Scientist: The site on aminodeoxychorismate/anthranilate synthase component II from Bacteroidota mixes greasy side chains with charges and exposed loop backbone. How does a 65-residue helical minibinder cover one kind of surface while satisfying the other?

The target sequence is: MSKKILLLDSYDSFTYNLLQQVKELSDHSIDVVRNDEIAEDDGARYDAFILSPGPGLPDNSGSLKPIIAAHSKTKPMFGVCLGMQAMAEVFGAQLYNLERPLHGISTTIELKKDKMFKDVPTTLKVGRYHSWAVDPEHLPNDFLITGRDGNGVPMAMRHEALPLYAVQFHPESILTEQGGKIIKNFLDTL

The starting binder is: NEAEYREEIHRFARYAQKYAYKNFGAEDAAEVYYLIYQLEEQLFEGNFEEVEELRQQIIEFIEER

Backbone model:
């Protein structure tokens, strides 16, 4: 059954790669709307949300946090990079600044066996472009960390009960192994 | 005006990302992506002189490859 997805664009140059992959991997309809061109109540038109990467921090990202706050208890969401950070903050987590920002190179991460990584290897090279990360010491117990890098930085999470999934890395990037499968796993839950 | 400038830079960033995605191997693509990441952060902060410097660096990188 086809669903209507909002891809909430936080002014990210990779958003259209993500859009392309969603169109290739499902029959769902998808609207791309910038985070400052939609109100949180307008999110009610959508069945699911994909939250794009973007510059800056969640509090300065238009309707990103308001949309998560309004709809995350009732509708599926997949957060990428900034989208993961925003989702975590809405649920009470804190972010911390990385000692060394990661510069768009592939790094190896370790994934837990988890439903969000069906048919994905547990060791994976991923593309990263971020200066901030979710602080695992302040992540609410309802979220499970499903992946980490070699320094323990959270790289993926999901909510234990709600259909909320997020990755810190860019599954849409040419630098990310199996990125399409991760996106498909989310789309298959809709 | 500023809004038009910002849209111009977003279009440039999207173009550069697509170009690197289609035409570069992993190391060169990673270098361009790093410059784009910095450009988008500087644009977000309103640091337009830095944005222009980064735009020129991206153009030169693409043209040299």
């Amino acid at each position: 059954m086809s669903k209507k997805i909002l891809l909430l664009d936080s002014y990210d140059s990779f958003t259209y790669n993500l859009l392309q992959q969603v169109k290739e991997l499902s029959d769902h309809s998808i609207d791309v709307v910038r985070n400052d061109e939609i109100a949180e109540d307008d999110g009610a038109r959508y069945d699911a949300f994909i939250l794009s990467p973007g510059p800056g921090l969640p509090d300065n990202s238009g309707s990103l946090k308001p949309i998560i706050a309004a709809h995350s208890k009732t509708k599926p969401m997949f957060g990428v990079c900034l989208g993961m950070q925003a989702m975590a903050e809405v649920f009470g987590a804190q972010l911390y600044n990385l000692e060394r920002p990661l510069h768009g190179i592939s790094t190896t991460i370790e994934l837990k066996k988890d439903k969000m990584f069906k048919d994905v290897p547990t060791t994976l090279k991923v593309g990263r472009y971020h200066s901030w990360a979710v602080d695992p010491e302040h992540l609410p117990n309802d979220f499970l960390i499903t992946g980490r890098d070699g320094n323990g930085v959270p790289m993926a999470m999901r909510h234990e009960a709600l259909p909320l999934y997020a990755v810190q890395f860019h599954p849409e990037s040419i630098l990310t192994e199996q990125g399409g499968k991760i996106i498909k796993n989310f789309l298959d839950t809709l | 005006n500023e809004a038009e400038y910002r849209e111009e830079i977003h279009r440039f960033a999207r173009y550069a990302q697509k170009y690197a995605y289609k035409n570069f191997g992993a190391e060169d693509a990673a270098e361009v992506y790093y410059l784009i990441y910095q450009l988008e952060e500087q644009l977000f902060e309103g640091n337009f002189e830095e944005v222009e410097e980064l735009r020129q660096q991206i153009i030169e990188f693409i043209e040299e490859r």

Colleague: We can judge each step against the baseline, the best design so far. All structures and binding outcomes here are computed, not measured.

Scientist: What does H10S, in the binder's first helix, do to affinity?

Colleague: It sharply reduces predicted affinity. H10 rests against target Y11, and with serine no reliable pose emerges. Serine may be too short to cover that ring.

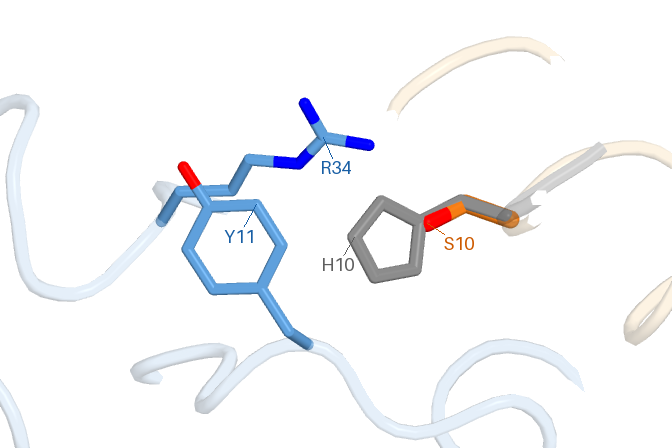
H10S laid onto the earlier design's pose near target Y11 and R34, with the old side chain gray, the new one orange and target residues blue. Throughout, dashed lines are the polar contacts of just the one model drawn; the text goes by what most predictions agree on, which may be fewer bonds.

Scientist: Evaluate Y33E, in the second helix.

Colleague: Predicted affinity increases, making this the baseline. Tyrosine lies against target F14, Y129, I174 and L175. Glutamate still touches F14 and Y129, but hydrogen-bonds to Y129, S173 and the I174 backbone. Binder Y21 also gains a bond to that backbone. This greasy-looking patch apparently rewards a hydrogen-bond acceptor.

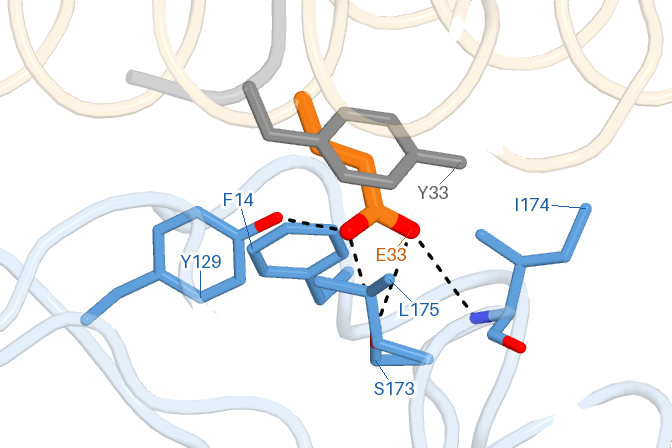
Y33E beside target F14, Y129, S173, I174 and L175.

Scientist: Does H10D/Y37L impair binding?

Colleague: Yes, severely, in the prediction. Aspartate trades target Y11 for a salt bridge with target R34. Leucine, in the second helix, touches target F14 and Y129 but loses tyrosine's hydrogen bond to H103. Binder E33 also loses its backbone bond. Either mutation could be responsible, and the new salt bridge does not compensate.

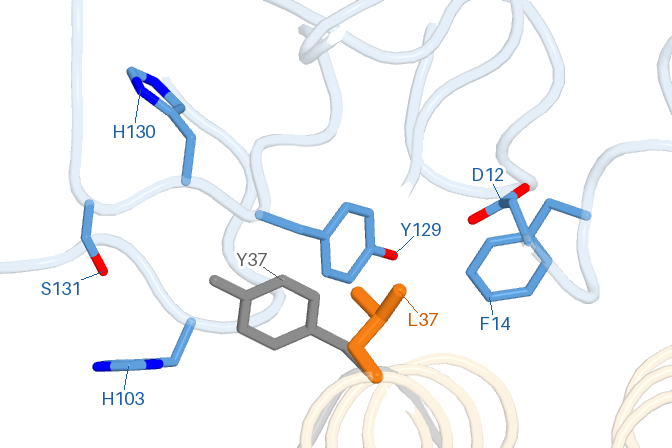
Y37L with target D12, F14, H103, Y129, H130 and S131.

Scientist: Summarise the consequence of H10M/Y37N.

Colleague: Greatly reduced binding is predicted. Methionine keeps contact with target Y11, while asparagine retains Y129 but loses H103. That suggests position 37 needs tyrosine's reach, though neither mutation is isolated.

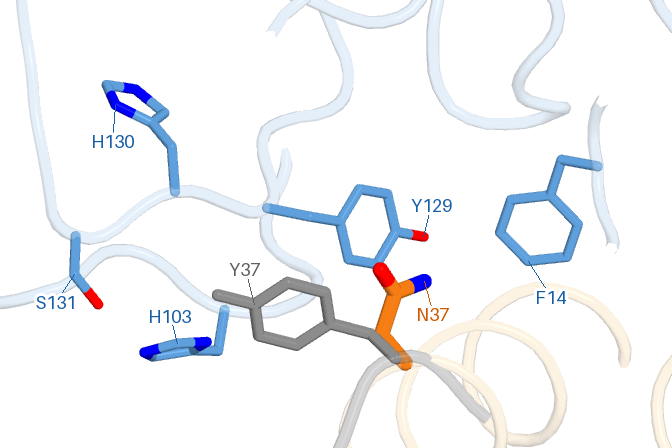
Y37N among target F14, H103, Y129, H130 and S131.

Scientist: What does E33Y/F44V do?

Colleague: It lowers predicted affinity sharply, leaving no dependable pose. It removes the glutamate that bonds to target Y129 and S173, and shrinks the second-helix ring covering target P55, G56 and N60. Both losses may matter.

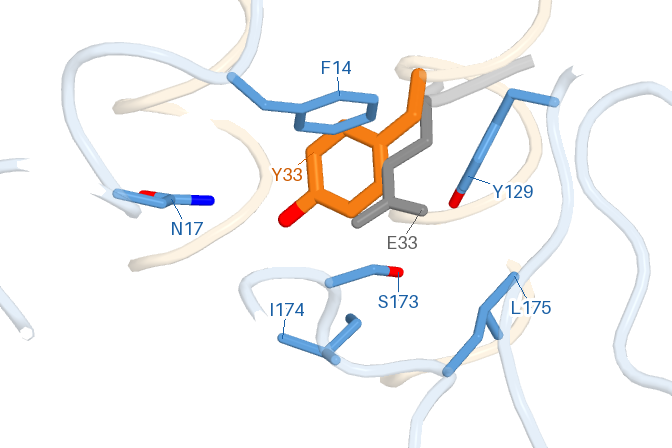
E33Y near target F14, N17, Y129, S173, I174 and L175.

Scientist: How do you assess E40Q?

Colleague: It has no discernible effect on predicted affinity, so the baseline stays. In the second helix, E40 bonds to target S13 but sits near the similarly charged D12. Glutamine keeps the S13 bonds and adds one to D12. That looks favorable, so the contacts don't explain the flat result.

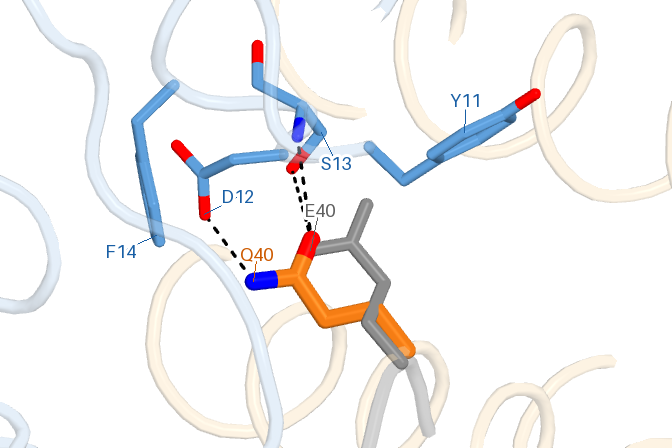
E40Q beside target Y11, D12, S13 and F14.

Scientist: Does A26T/A30S hurt?

Colleague: No, modelled binding is left intact, and the alanines stay. Early in the second helix, position 26 still touches target I174 and position 30 still touches L175. Small polar replacements seem tolerated there.

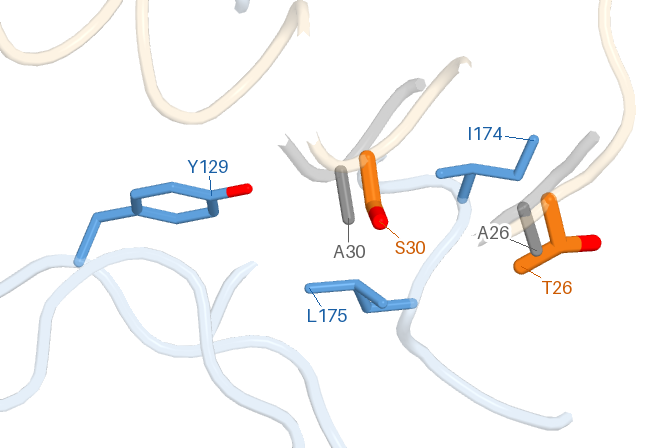
A26T and A30S near target Y129, I174 and L175.

Scientist: Sum up F44G for me.

Colleague: Much weaker predicted binding. Phenylalanine covers target P55, G56 and N60, whereas glycine makes no lasting contact. A flat ring suits proline and exposed backbone, and glycine may also loosen the helix.

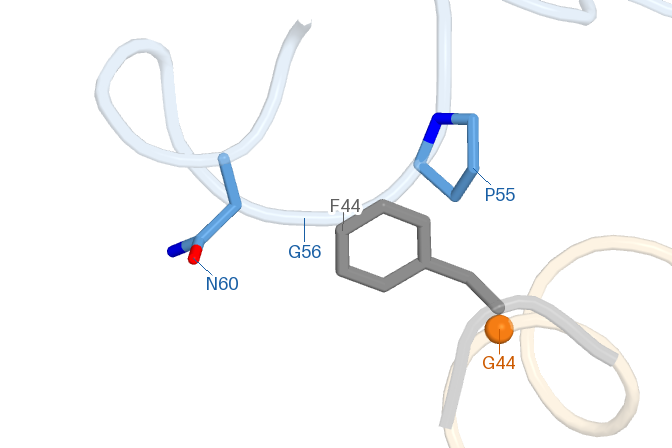
F44G at target P55, G56 and N60.

Scientist: What does Y34M do to affinity?

Colleague: Predicted affinity hardly moves, and tyrosine stays. This second-helix residue touches target H103 and G104, while methionine keeps only G104. The ring's contact with H103 appears dispensable.

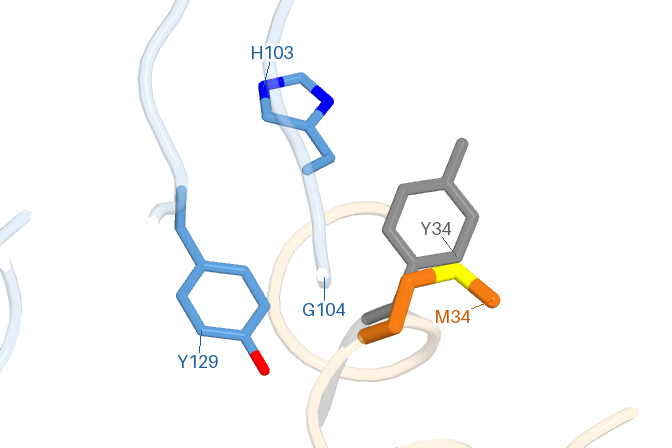
Y34M near target H103, G104 and Y129.

Scientist: Evaluate E7L.

Colleague: Computed affinity falls steeply. E7, in the first helix, forms a salt bridge with target R34, which leucine only grazes. New contacts from binder K18 to target Y16 and binder Y21 to target N17 don't compensate, so the charge pair probably matters.

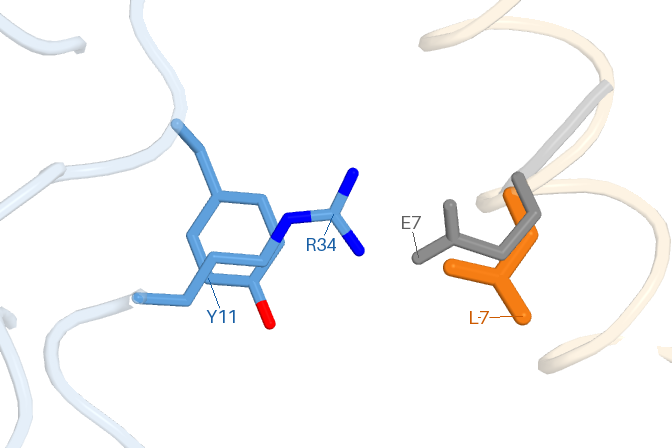
E7L with target Y11 and R34.

Scientist: Does E33F/E40I impair binding?

Colleague: Yes, the predicted loss is large. Phenylalanine touches target F14 and I174 without glutamate's hydrogen bonds. Isoleucine contacts target P55 and abandons D12 and S13. Binder Y21 loses its backbone bond, and binder A26 its contact with target I174. Greasy contacts seem a poor substitute for these polar ones.

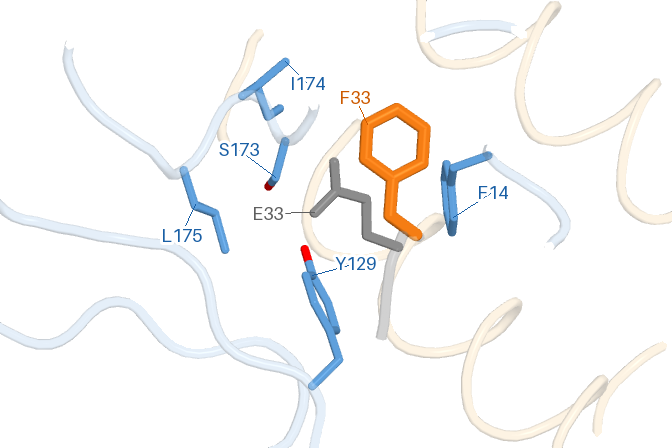
E33F against target F14, Y129, S173, I174 and L175.

Scientist: What is the consequence of Y34K/E40Q?

Colleague: Enhanced predicted binding, and both mutations enter the baseline. Lysine keeps target G104 and releases H103. Glutamine again replaces repulsion from target D12 with a hydrogen bond, although binder E33 loses its bond to the target I174 backbone. E40Q alone changes little, so the gain may come from lysine or from the combination.

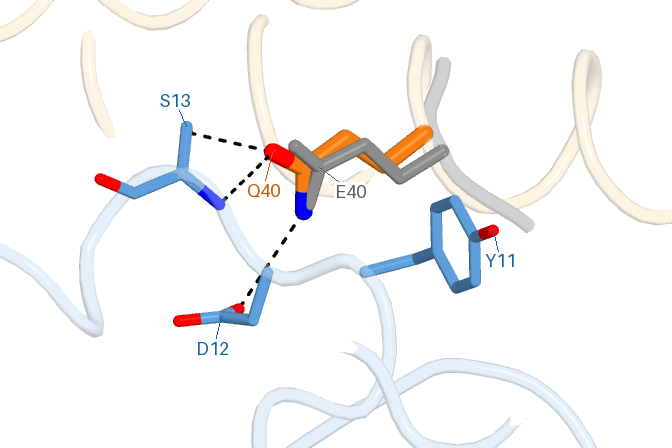
E40Q near target Y11, D12 and S13.

Scientist: What does Y21N/K34F do?

Colleague: It reduces predicted affinity. Y21, in the first helix, lies against target F14, N17 and I174 and bonds to the I174 backbone. Asparagine merely brushes N17. Phenylalanine contacts target H103 instead of G104. Binder E33 regains its backbone bond, but losing tyrosine's coverage or the lysine may outweigh that.

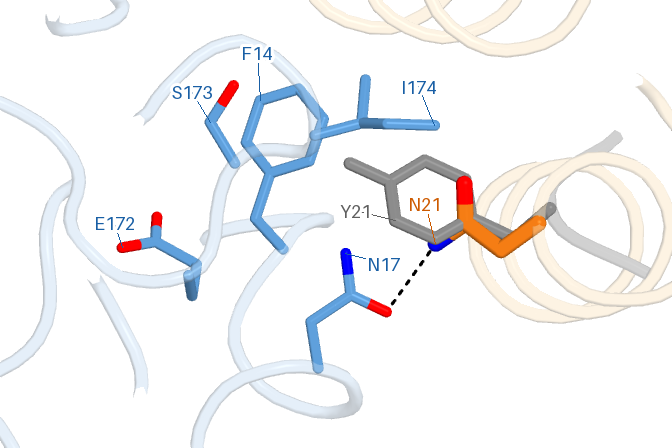
Y21N with target F14, N17, E172, S173 and I174.

Scientist: Assess H10R/F44Y.

Colleague: Predicted affinity rises, and both mutations carry forward. Arginine keeps target Y11 despite the positive charge of target R34 nearby, and tyrosine keeps P55 and G56. Elsewhere, binder K34 gains a hydrogen bond to the target G104 backbone, and binder Q40 reaches target P55. The fit may improve indirectly, but neither mutation can take sole credit.

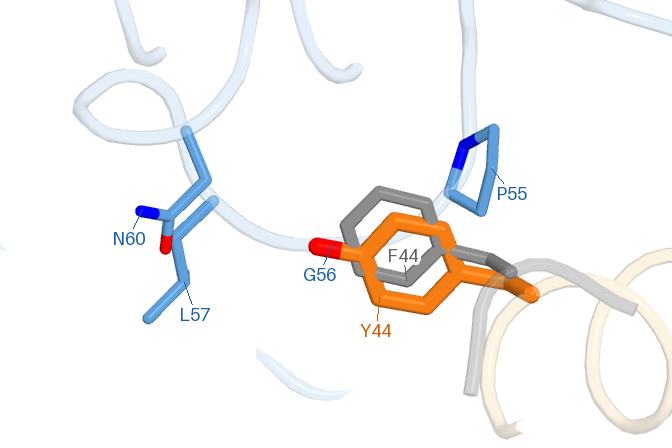
F44Y beside target P55, G56, L57 and N60.

Scientist: Does R10S/K34F weaken binding?

Colleague: Yes, modelled binding is badly impaired. Serine leaves target Y11 and scarcely reaches target R34. Phenylalanine touches target H103 and G104 but cannot supply lysine's bond to the backbone. Binder Y21 also loses target F14. This fits H10S, though both mutations may contribute.

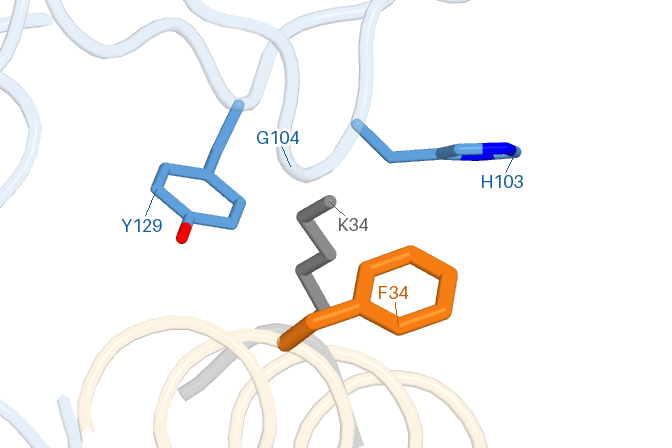
K34F near target H103, G104 and Y129.

Scientist: Summarise E33M/Y44M.

Colleague: Predicted binding is far weaker, with no trustworthy pose. Methionine cannot reproduce glutamate's bonds to target Y129 and S173, and offers no ring to cover P55 and G56. Their separate effects are unknown.

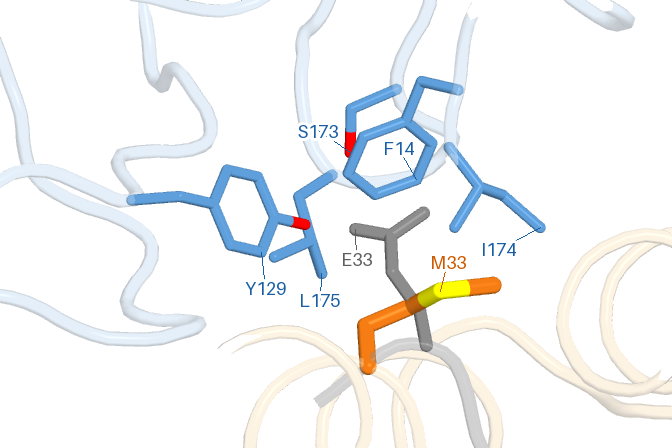
E33M among target F14, Y129, S173, I174 and L175.

Scientist: What does R10Y/Y21L do to affinity?

Colleague: It lowers predicted affinity. Tyrosine at position 10 keeps target Y11, but leucine loses F14 and the I174 backbone bond, only skimming N17 and I174. Binder Y37 also loses its hydrogen bond to target H170. As with Y21N, suspicion falls on removing the ring, without isolating it.

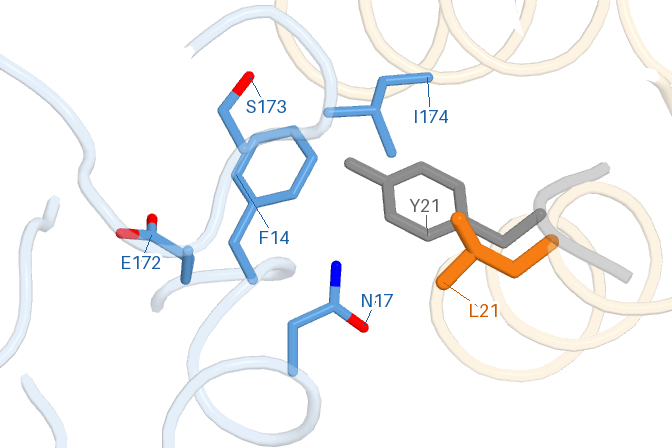
Y21L near target F14, N17, E172, S173 and I174.

Scientist: Which design comes out best?

Colleague: The one carrying H10R/Y33E/Y34K/E40Q/F44Y. It has a confidently modelled interface and is predicted to bind far better than the start.

Its sequence is: NEAEYREEIRRFARYAQKYAYKNFGAEDAAEVEKLIYQLQEQLYEGNFEEVEELRQQIIEFIEER

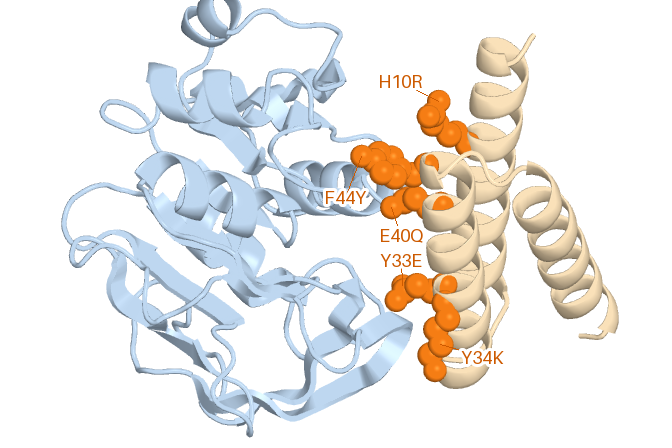
The final complex, with the target pale blue, the binder pale orange and side chains that differ from the start as orange spheres.

Scientist: So what does this target want?

Colleague: The predictions favor glutamate at binder position 7 for target R34, glutamate at 33 for target Y129 and S173, and an aromatic ring at 44 over target P55 and G56. Position 10 seems to need enough bulk to reach target Y11.

With evidence only from paired mutations, they also favor tyrosine at 21 against target F14 and I174, tyrosine at 37 bonding to target D12 and H170, and lysine at 34 for the target G104 backbone alongside glutamine at 40 for target D12 and S13. Positions 26 and 30 tolerate small polar residues. The predictions argue against shrinking side chains at 10 and 44, removing those tyrosines, or trading well-placed polar partners for greasy bulk.